Interviewer: A tryptophan sits on a strand of RsfS, the ribosomal silencing factor from Bacillota, at the site facing our 93-residue minibinder.

The target sequence is: MSFELAKRIATILDDKKAQGIEVIDISGISQLADYFIICSGTSSTHVKALADEVEFQIGGKDCETGFHKEGYGSATWVLLDYRDVIVHIFFGETRDFYNLEHLWTDGKKIDWKNH

The starting binder is: RKISKKNLKKLREFLRKMLKNLYTFFKAENDAKVKLMSEEDEDELFNMIVDPDYTTDDIIDFMEEKFGIELDEEGRSELRAMIRLMFLLAGRR

Structure prediction before any mutation:
């Protein structure tokens, strides 16, 4: 179930001190994905470390994952696409400027820690 | 496939924000050659994003041409993150 994946990813990010973690249920809006996870790192180095840890713990141990990773080099906005769960890791003002949380206003914020 | 009018409006709003931000960024790095996209170019780009026959690379190639820039793979990857978000709003991958 994709929620279990989303919770596991959010827990990894929280353990690595990601800021402002939001899990948003977008399954009612998109037929292509169930959850967004949105968070921030405190530096581009922190963003890379967050992405690395998620990929290390979640990424396929085989070479055929269907996974996409974009934006890692500059680490201002890193996308990790696990198909049902899409992870967005930001550094700096880019998160507020694009305001992804409001872009999907029909999405439902999830209290992921209490599940 | 089943793209709501609300999602298409959000897509258009996001696209305009992205293009403005990119123009400002590219202008600061290379003032002499960077161009602002016309409304016609923006409309064409929007249509490419909603059309599943166009790849992320096709869209980036169009953007490079219209901004008058050349991106390395790191820069192209940054754009792919933004484009893939827009694909989800458009109901495609």
């Amino acid at each position: 179930m994709s929620f279990e994946l989303a919770k596991r990813i959010a827990t990894i990010l929280d353990d690595k001190k990601a800021q402002g973690i939001e899990v948003i249920d977008i399954s009612g809006i998109s037929q292509l994905a169930d959850y967004f996870i949105i968070c921030s790192g405190t530096s581009s180095t922190h963003v890379k470390a967050l992405a690395d840890e998620v990929e290390f713990q979640i990424g396929g141990k085989d070479c055929e994952t269907g996974f996409h990773k974009e934006g890692y080099g500059s680490a201002t906005w890193v996308l990790l696409d696990y198909r049902d769960v899409i992870v967005h890791i930001f550094f700096g003002e880019t998160r507020d400027f694009y305001n992804l949380e409001h872009l999907w206003t029909d999405g439902k914020k999830i209290d992921w820690k209490n599940h | 496939r089943k793209i709501s009018k609300k999602n298409l409006k959000k897509l258009r709003e996001f696209l305009r924000k992205m293009l403005k931000n990119l123009y400002t960024f590219f202008k600061a790095e290379n003032d002499a050659k960077v161009k602002l996209m016309s409304e016609e170019d923006e409309d064409e780009l929007f249509n490419m994003i909603v059309d599943p026959d166009y790849t992320t690379d096709d869209i980036i190639d169009f953007m490079e041409e219209k901004f008058g820039i050349e991106l390395d793979e790191e820069g192209r990857s940054e754009l792919r993150a933004m484009i893939r978000l827009m694909f989800l709003l458009a109901g495609r991958r």

How do they meet?

Designer: That tryptophan, target Trp77, lies against binder helices 1 and 4. Every structure and outcome here is computed, so each verdict reflects a prediction about the interface and no laboratory measurement.

Interviewer: Binder Arg93, the terminal residue, forms a salt bridge with target Asp81 and hydrogen bonds to the backbone of target Leu32 and Arg83. What does Arg93Thr do?

Designer: It ranks worse. Threonine still rests on target Leu32, but the salt bridge and hydrogen bonds disappear, probably for lack of arginine's reach and charge. The start remains our working design.

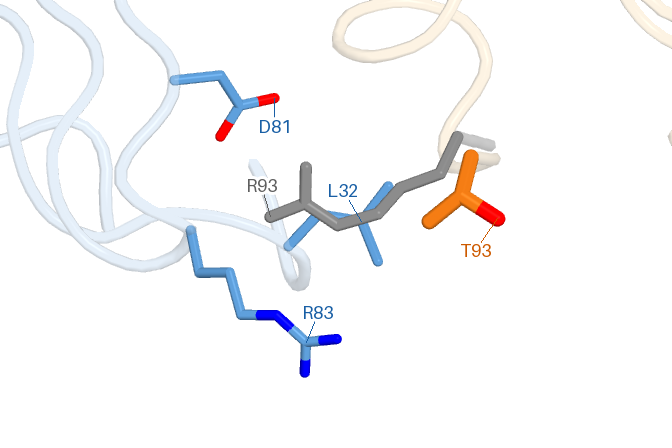
Arg93Thr near target Leu32, Asp81 and Arg83, with the old side chain gray, the new one orange and target residues blue. Only one of the repeated predictions is pictured each time, with dashes for its possible hydrogen bonds; the text goes by what most predictions agree on, which may be fewer bonds.

Interviewer: On binder helix 4, Arg80 pairs with target Glu70. How does Arg80Phe fare?

Designer: Computed binding goes down. The ring lies against target Glu70 but cannot complement its charge, which may explain the cost.

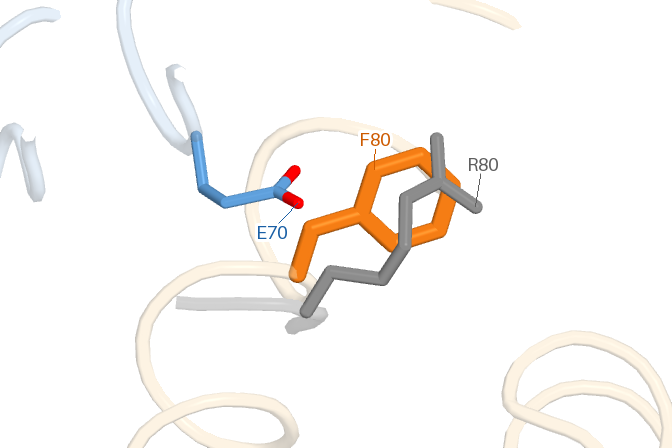
Arg80Phe beside target Glu70.

Interviewer: And Lys17Tyr, on helix 1, where the lysine leans on target Phe97?

Designer: It is predicted to be tolerated, with no gain, so lysine stays. The binder shifts, and tyrosine hydrogen bonds to the backbone of target Phe97 while touching target Tyr98 and Leu103. Binder Phe14 leaves target Trp77 and Tyr98, so gains and losses may cancel.

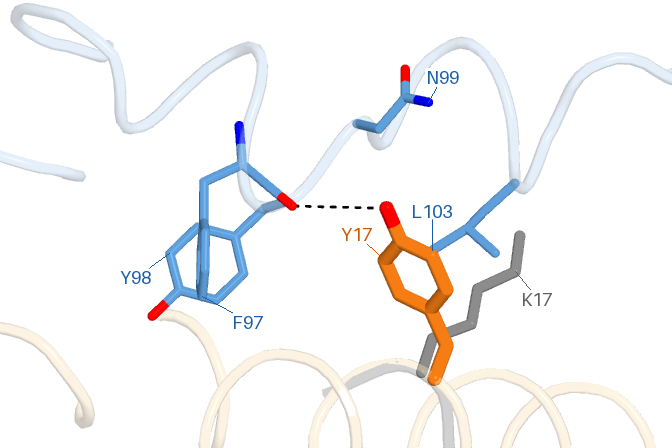
Lys17Tyr near target Phe97, Tyr98 and Leu103, with the old binder laid onto the new pose.

Interviewer: Binder Glu78 hydrogen bonds to target Ser74, binder Leu88 contacts target Leu32, Phe36 and Trp104, and binder Leu89 also meets that tryptophan. What about Glu78Gln + Leu88Glu + Leu89Lys?

Designer: That variant ranks far worse, and its placement is too uncertain to read contacts. Putting charges against a hydrophobic patch is a plausible cause, though no substitution is isolated.

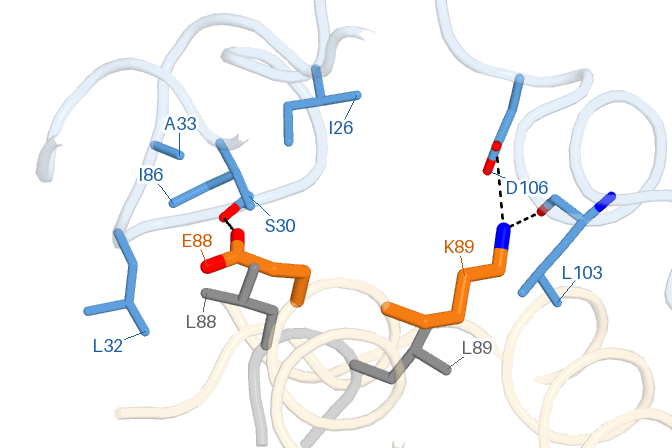
Leu88Glu and Leu89Lys near target Leu32, Ile86, Leu103 and Asp106.

Interviewer: Take Lys17Arg + Glu78Leu + Arg92Glu. The original residues touch target Phe97, Ser74 and, faintly, Leu32, respectively.

Designer: It comes out far behind in the prediction, with no reliable binding arrangement. Leucine cannot supply the side-chain hydrogen bond of binder Glu78, but either other substitution could also matter.

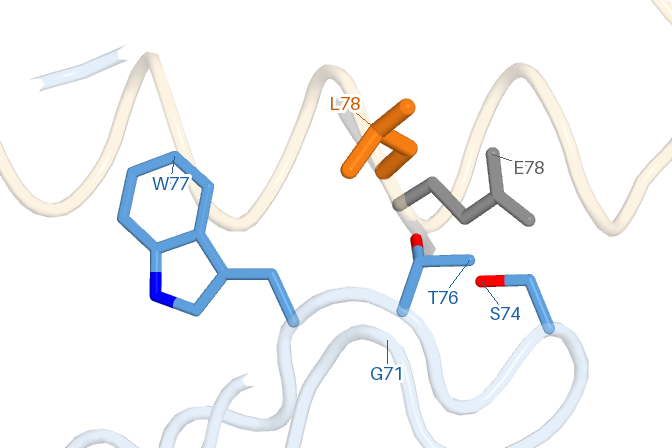
Glu78Leu near target Gly71, Ser74, Thr76 and Trp77.

Interviewer: Lys17Phe + Leu88His + Gly91Asp changes the lysine on target Phe97, the leucine in the hydrophobic patch and a glycine grazing target Leu32. What happens?

Designer: Computed binding goes down sharply, and the binder's position becomes uncertain. More polar side chains may suit that patch poorly, though the three effects cannot be separated.

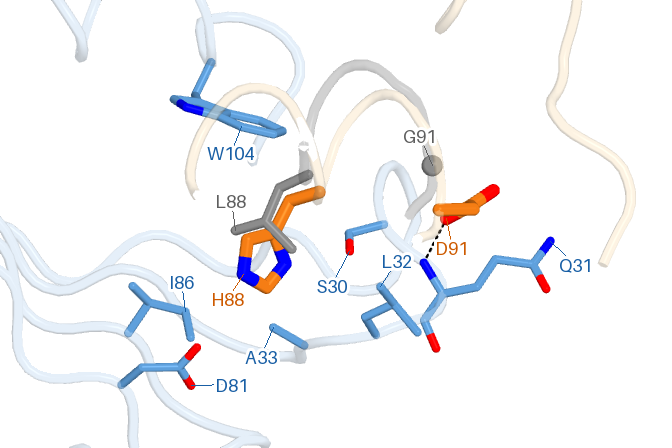
Leu88His and Gly91Asp near target Leu32, Asp81, Ile86 and Trp104.

Interviewer: Binder Ser77 hydrogen bonds to target Glu70 and the backbone of target Gly71. What is the prediction for Ser77Tyr?

Designer: It is predicted to be severely damaging, leaving no trustworthy model of the complex. Serine sits close to the target backbone, where a bulky ring probably lacks room.

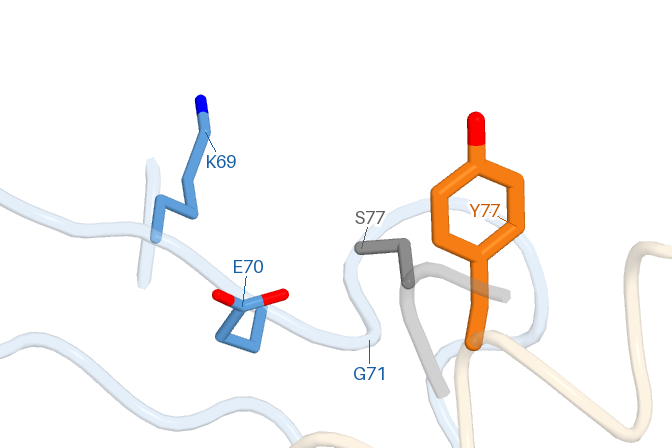
Ser77Tyr beside target Lys69, Glu70 and Gly71.

Interviewer: How about Ala81Arg + Leu88Glu + Arg93Pro? The alanine skims target Glu70, Trp77 and Leu79, the leucine occupies the hydrophobic patch, and the arginine pairs with target Asp81.

Designer: It ranks far worse and cannot be placed dependably. Crowding at binder position 81, a charge in the patch and removal of the terminal arginine could all contribute.

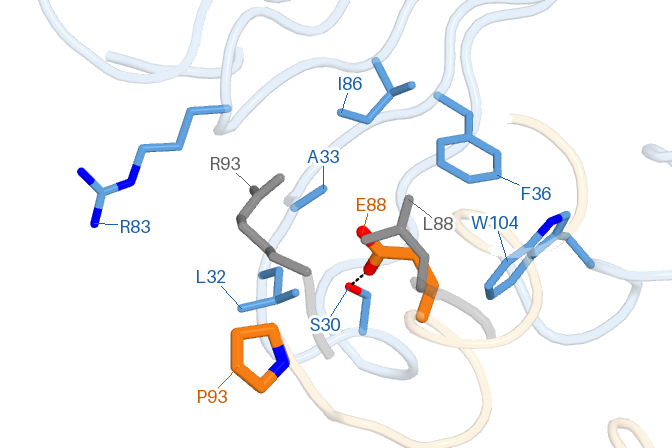
Leu88Glu and Arg93Pro near target Leu32, Phe36, Arg83 and Trp104.

Interviewer: And Arg93Tyr alone, replacing the arginine that holds target Asp81 and the nearby backbone?

Designer: It comes out behind in the prediction, so the starting sequence stands. Tyrosine lies against target Leu32 and Arg83 without the polar bonds. As with threonine, binder Arg84 picks up target Asp81 while binder Arg80 loses its salt bridge, an exchange that apparently fails to compensate.

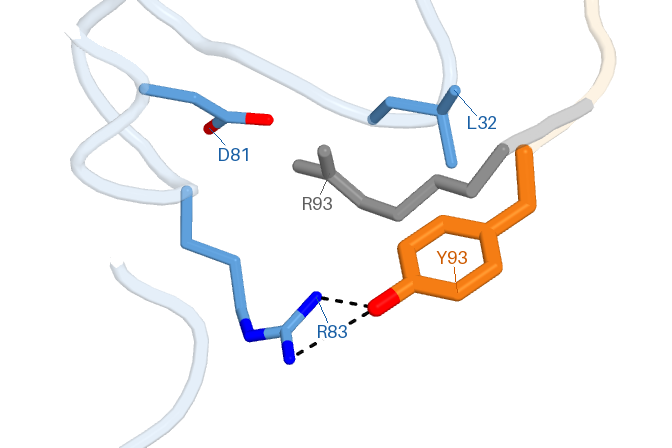
Arg93Tyr near target Leu32, Asp81 and Arg83.

Interviewer: Binder Glu74, on helix 4, touches target Gly73 and hydrogen bonds to the backbone of target Ser74. What does Glu74Asp bring?

Designer: Computed binding goes up, and it enters the working design. Aspartate keeps the glycine contact and loses the hydrogen bond, while binder Ala81 settles against target Leu79. The shorter side chain may let the helix seat better.

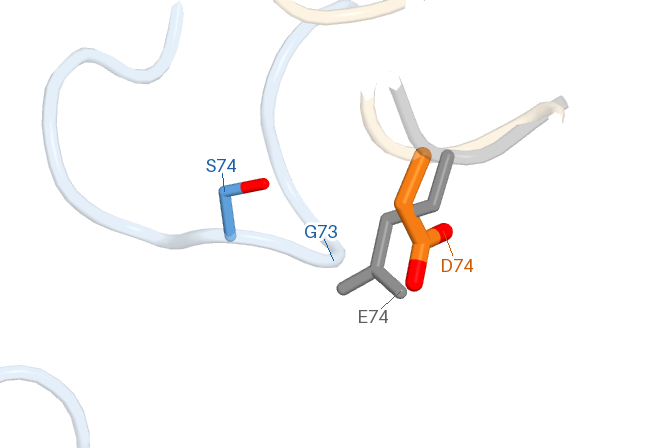
Glu74Asp beside target Gly73 and Ser74.

Interviewer: Binder Met82 rests on target Trp77. What about Met82Phe?

Designer: It is predicted to be advantageous and is carried forward too. Phenylalanine reaches both target Trp77 and Tyr98, and binder Met18 and Leu22 gain contact with target Phe97. A flat, nonpolar ring seems to suit this aromatic cluster.

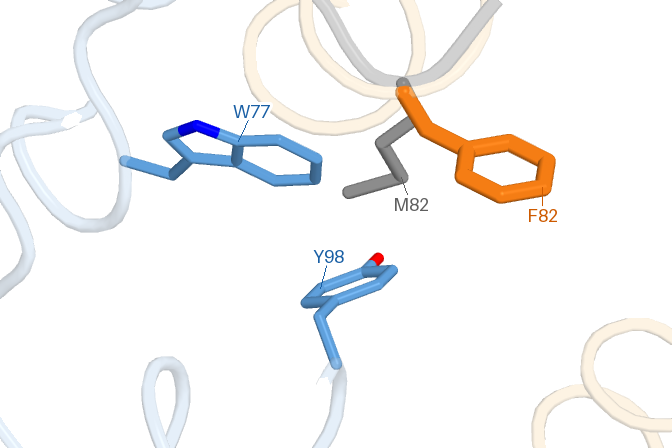
Met82Phe beside target Trp77 and Tyr98.

Interviewer: With that ring touching target Trp77 and Tyr98, how does Phe82Tyr compare?

Designer: It ranks worse, so phenylalanine stays. Tyrosine retains only target Trp77, and binder Met18 loses target Phe97 and Tyr98. Although helix 4 gains polar contacts, the added hydroxyl probably disturbs the nonpolar packing.

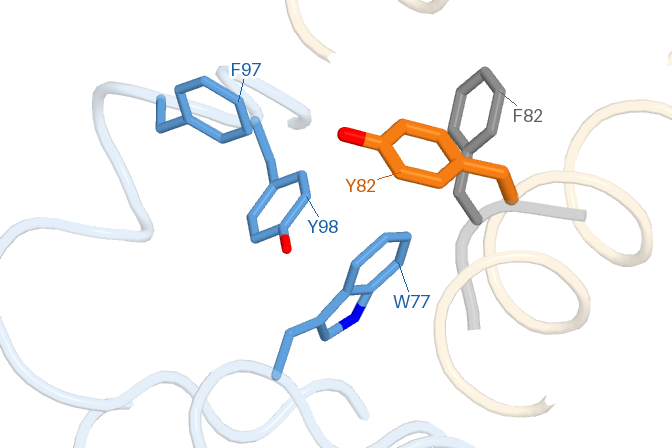
Phe82Tyr near target Trp77, Phe97 and Tyr98.

Interviewer: Consider Phe14Trp + Ala81Ser + Arg84Tyr. The phenylalanine currently touches target Leu103 and the alanine target Trp77. The arginine lies across target His68 and Leu79 and pairs with target Glu70.

Designer: This comes out ahead in the prediction, and all three join the working design. Binder Trp14 spans target Leu100 and Leu103. Binder Ser81 hydrogen bonds to the backbone of target Glu70, Gly71 and Trp77. Binder Tyr84 keeps the arginine's packing partners and trades the salt bridge for a hydrogen bond to target Asp81. Each could help, but none can be credited alone.

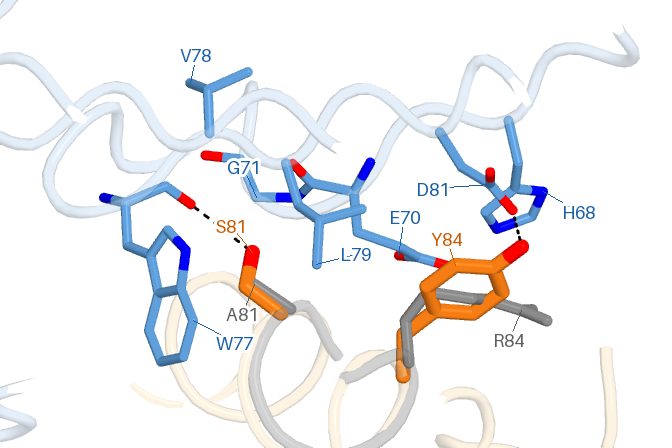
Arg84Tyr and Ala81Ser near target His68, Glu70, Gly71, Trp77, Leu79 and Asp81.

Interviewer: Binder Glu78 now hydrogen bonds to target Thr76, Thr94 and Tyr98. What follows from Glu78Lys?

Designer: Computed binding goes down, and glutamate is retained. Lysine only brushes target Ser74 and Thr76. That cluster of hydroxyls probably prefers a carboxylate, which can accept their hydrogen bonds.

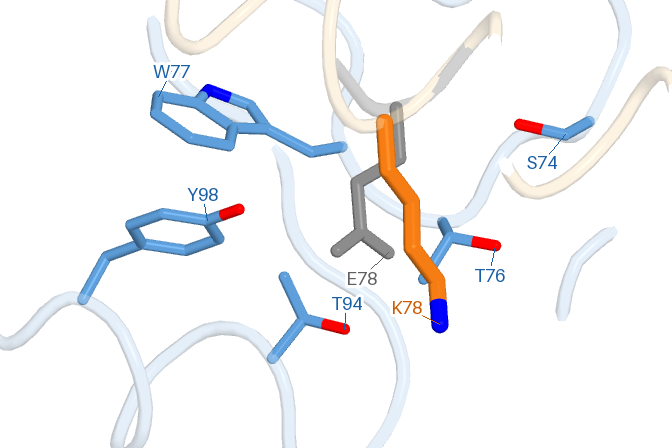
Glu78Lys near target Ser74, Thr76, Thr94 and Tyr98.

Interviewer: What of Arg1Gly + Lys10Gln + Ser77Asp? The arginine has no lasting partner, the lysine lies on target Trp104, and the serine now hydrogen bonds to target Ser74.

Designer: It ranks about level and is not adopted. Binder Gly1 grazes target Gln31, binder Gln10 hydrogen bonds to target Trp104, and binder Asp77 to the backbone of target Gly73 and Ser74. Binder Ser81 loses some backbone bonds, perhaps offsetting these.

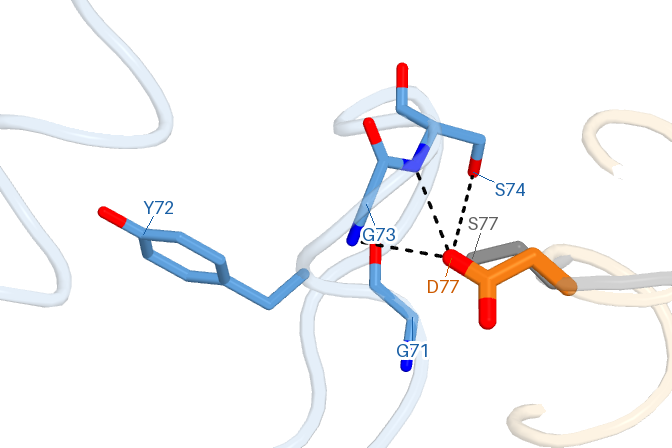
Ser77Asp beside target Gly71, Tyr72, Gly73 and Ser74.

Interviewer: In Lys10Phe + Leu22Thr + Arg80Phe, the old residues meet target Trp104, Phe97 and, by now only lightly, Glu70. Where does it land?

Designer: Far behind in the prediction. Binder Phe10 still touches target Trp104, binder Thr22 hardly reaches target Phe97, and binder Phe80 remains peripheral. Binder Ser77 and Glu78 also lose contacts. Poorer cover of target Phe97 may contribute, but the contacts do not fully explain so large a drop.

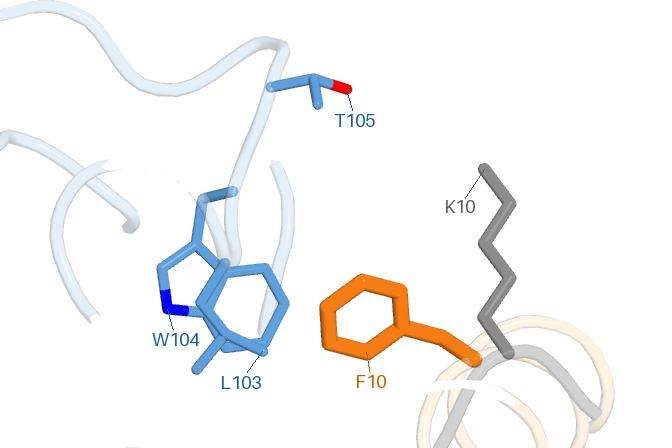
Lys10Phe near target Leu103, Trp104 and Thr105.

Interviewer: And Ser77Asp by itself, replacing the serine bonded to target Ser74?

Designer: Computed binding is essentially unchanged, so serine stays. Aspartate again bonds to the backbone of target Gly73 and Ser74. Given the tyrosine result in the starting design, this position seems to accommodate small polar residues.

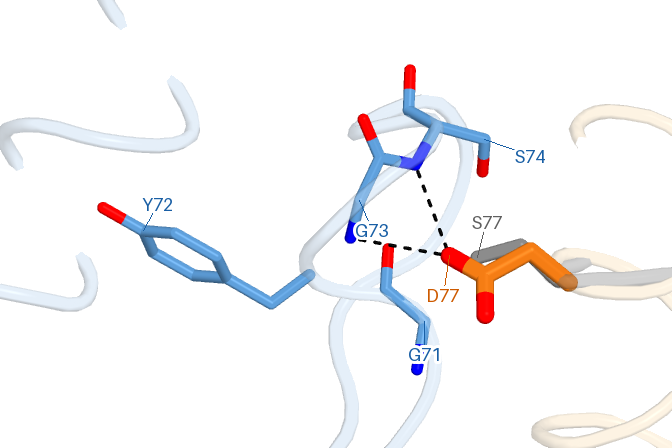
Ser77Asp with target Gly71, Tyr72, Gly73 and Ser74.

Interviewer: Binder Leu11 touches target Trp104, binder Asn21 target Phe97, and binder Leu85 target Phe36, Trp77, His88 and Leu100. How does Leu11Phe + Asn21Gln + Leu85Gln do?

Designer: It is predicted to be damaging and is set aside. Binder Phe11 has no consistent contact. Both glutamines keep their predecessors' neighbors and add hydrogen bonds, binder Gln21 to the backbone of target Phe97 and binder Gln85 to target His88. Burying an amide among mostly hydrophobic residues may cost more than its bond returns, though the lost tryptophan contact could matter too.

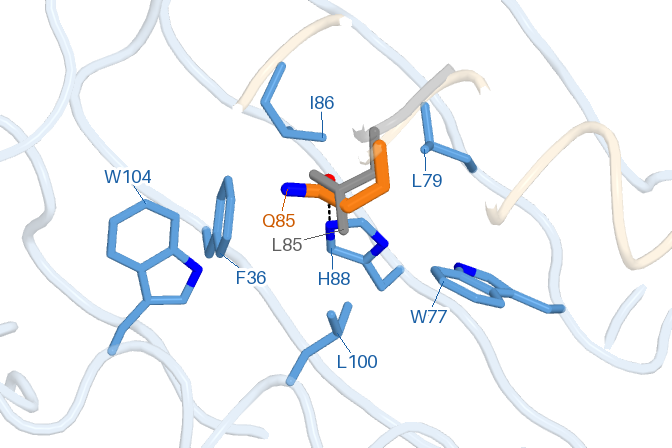
Leu85Gln among target Phe36, Trp77, His88 and Leu100.

Interviewer: Which design ranks best overall?

Designer: The one carrying Phe14Trp + Glu74Asp + Ala81Ser + Met82Phe + Arg84Tyr. It ranks far better than the start, and its interface is predicted with confidence.

Its sequence is: RKISKKNLKKLREWLRKMLKNLYTFFKAENDAKVKLMSEEDEDELFNMIVDPDYTTDDIIDFMEEKFGIELDEDGRSELRSFIYLMFLLAGRR

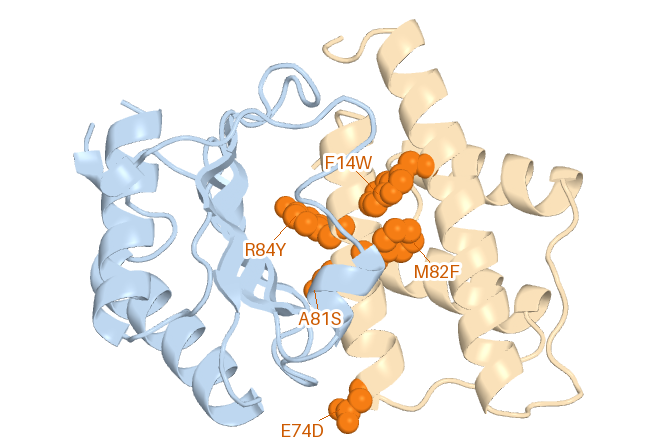
The whole final complex, with the target pale blue, the binder pale orange and side chains that differ from the start as orange spheres.

Interviewer: So what does this target want from a binder?

Designer: The predictions favor a nonpolar center, with binder Phe82 against target Trp77 and Tyr98 and leucines at binder positions 85, 88 and 89. On helix 1, they favor binder Trp14 over target Leu100 and Leu103, and hydrophobic side chains around target Phe97. Of these, only position 82 is tested alone.

Around that center, they favor particular polar residues on the binder: a short aspartate at 74, serine or aspartate at 77, glutamate at 78 facing the target's hydroxyls, and arginine at 93 for target Asp81. Binder Ser81 and Tyr84 add hydrogen bonds and are favored as a set with binder Trp14.

They disfavor tyrosine at binder position 77 or 82, lysine at 78, phenylalanine at 80, threonine or tyrosine at 93, and combinations that put polar or charged side chains in place of those helix 4 leucines.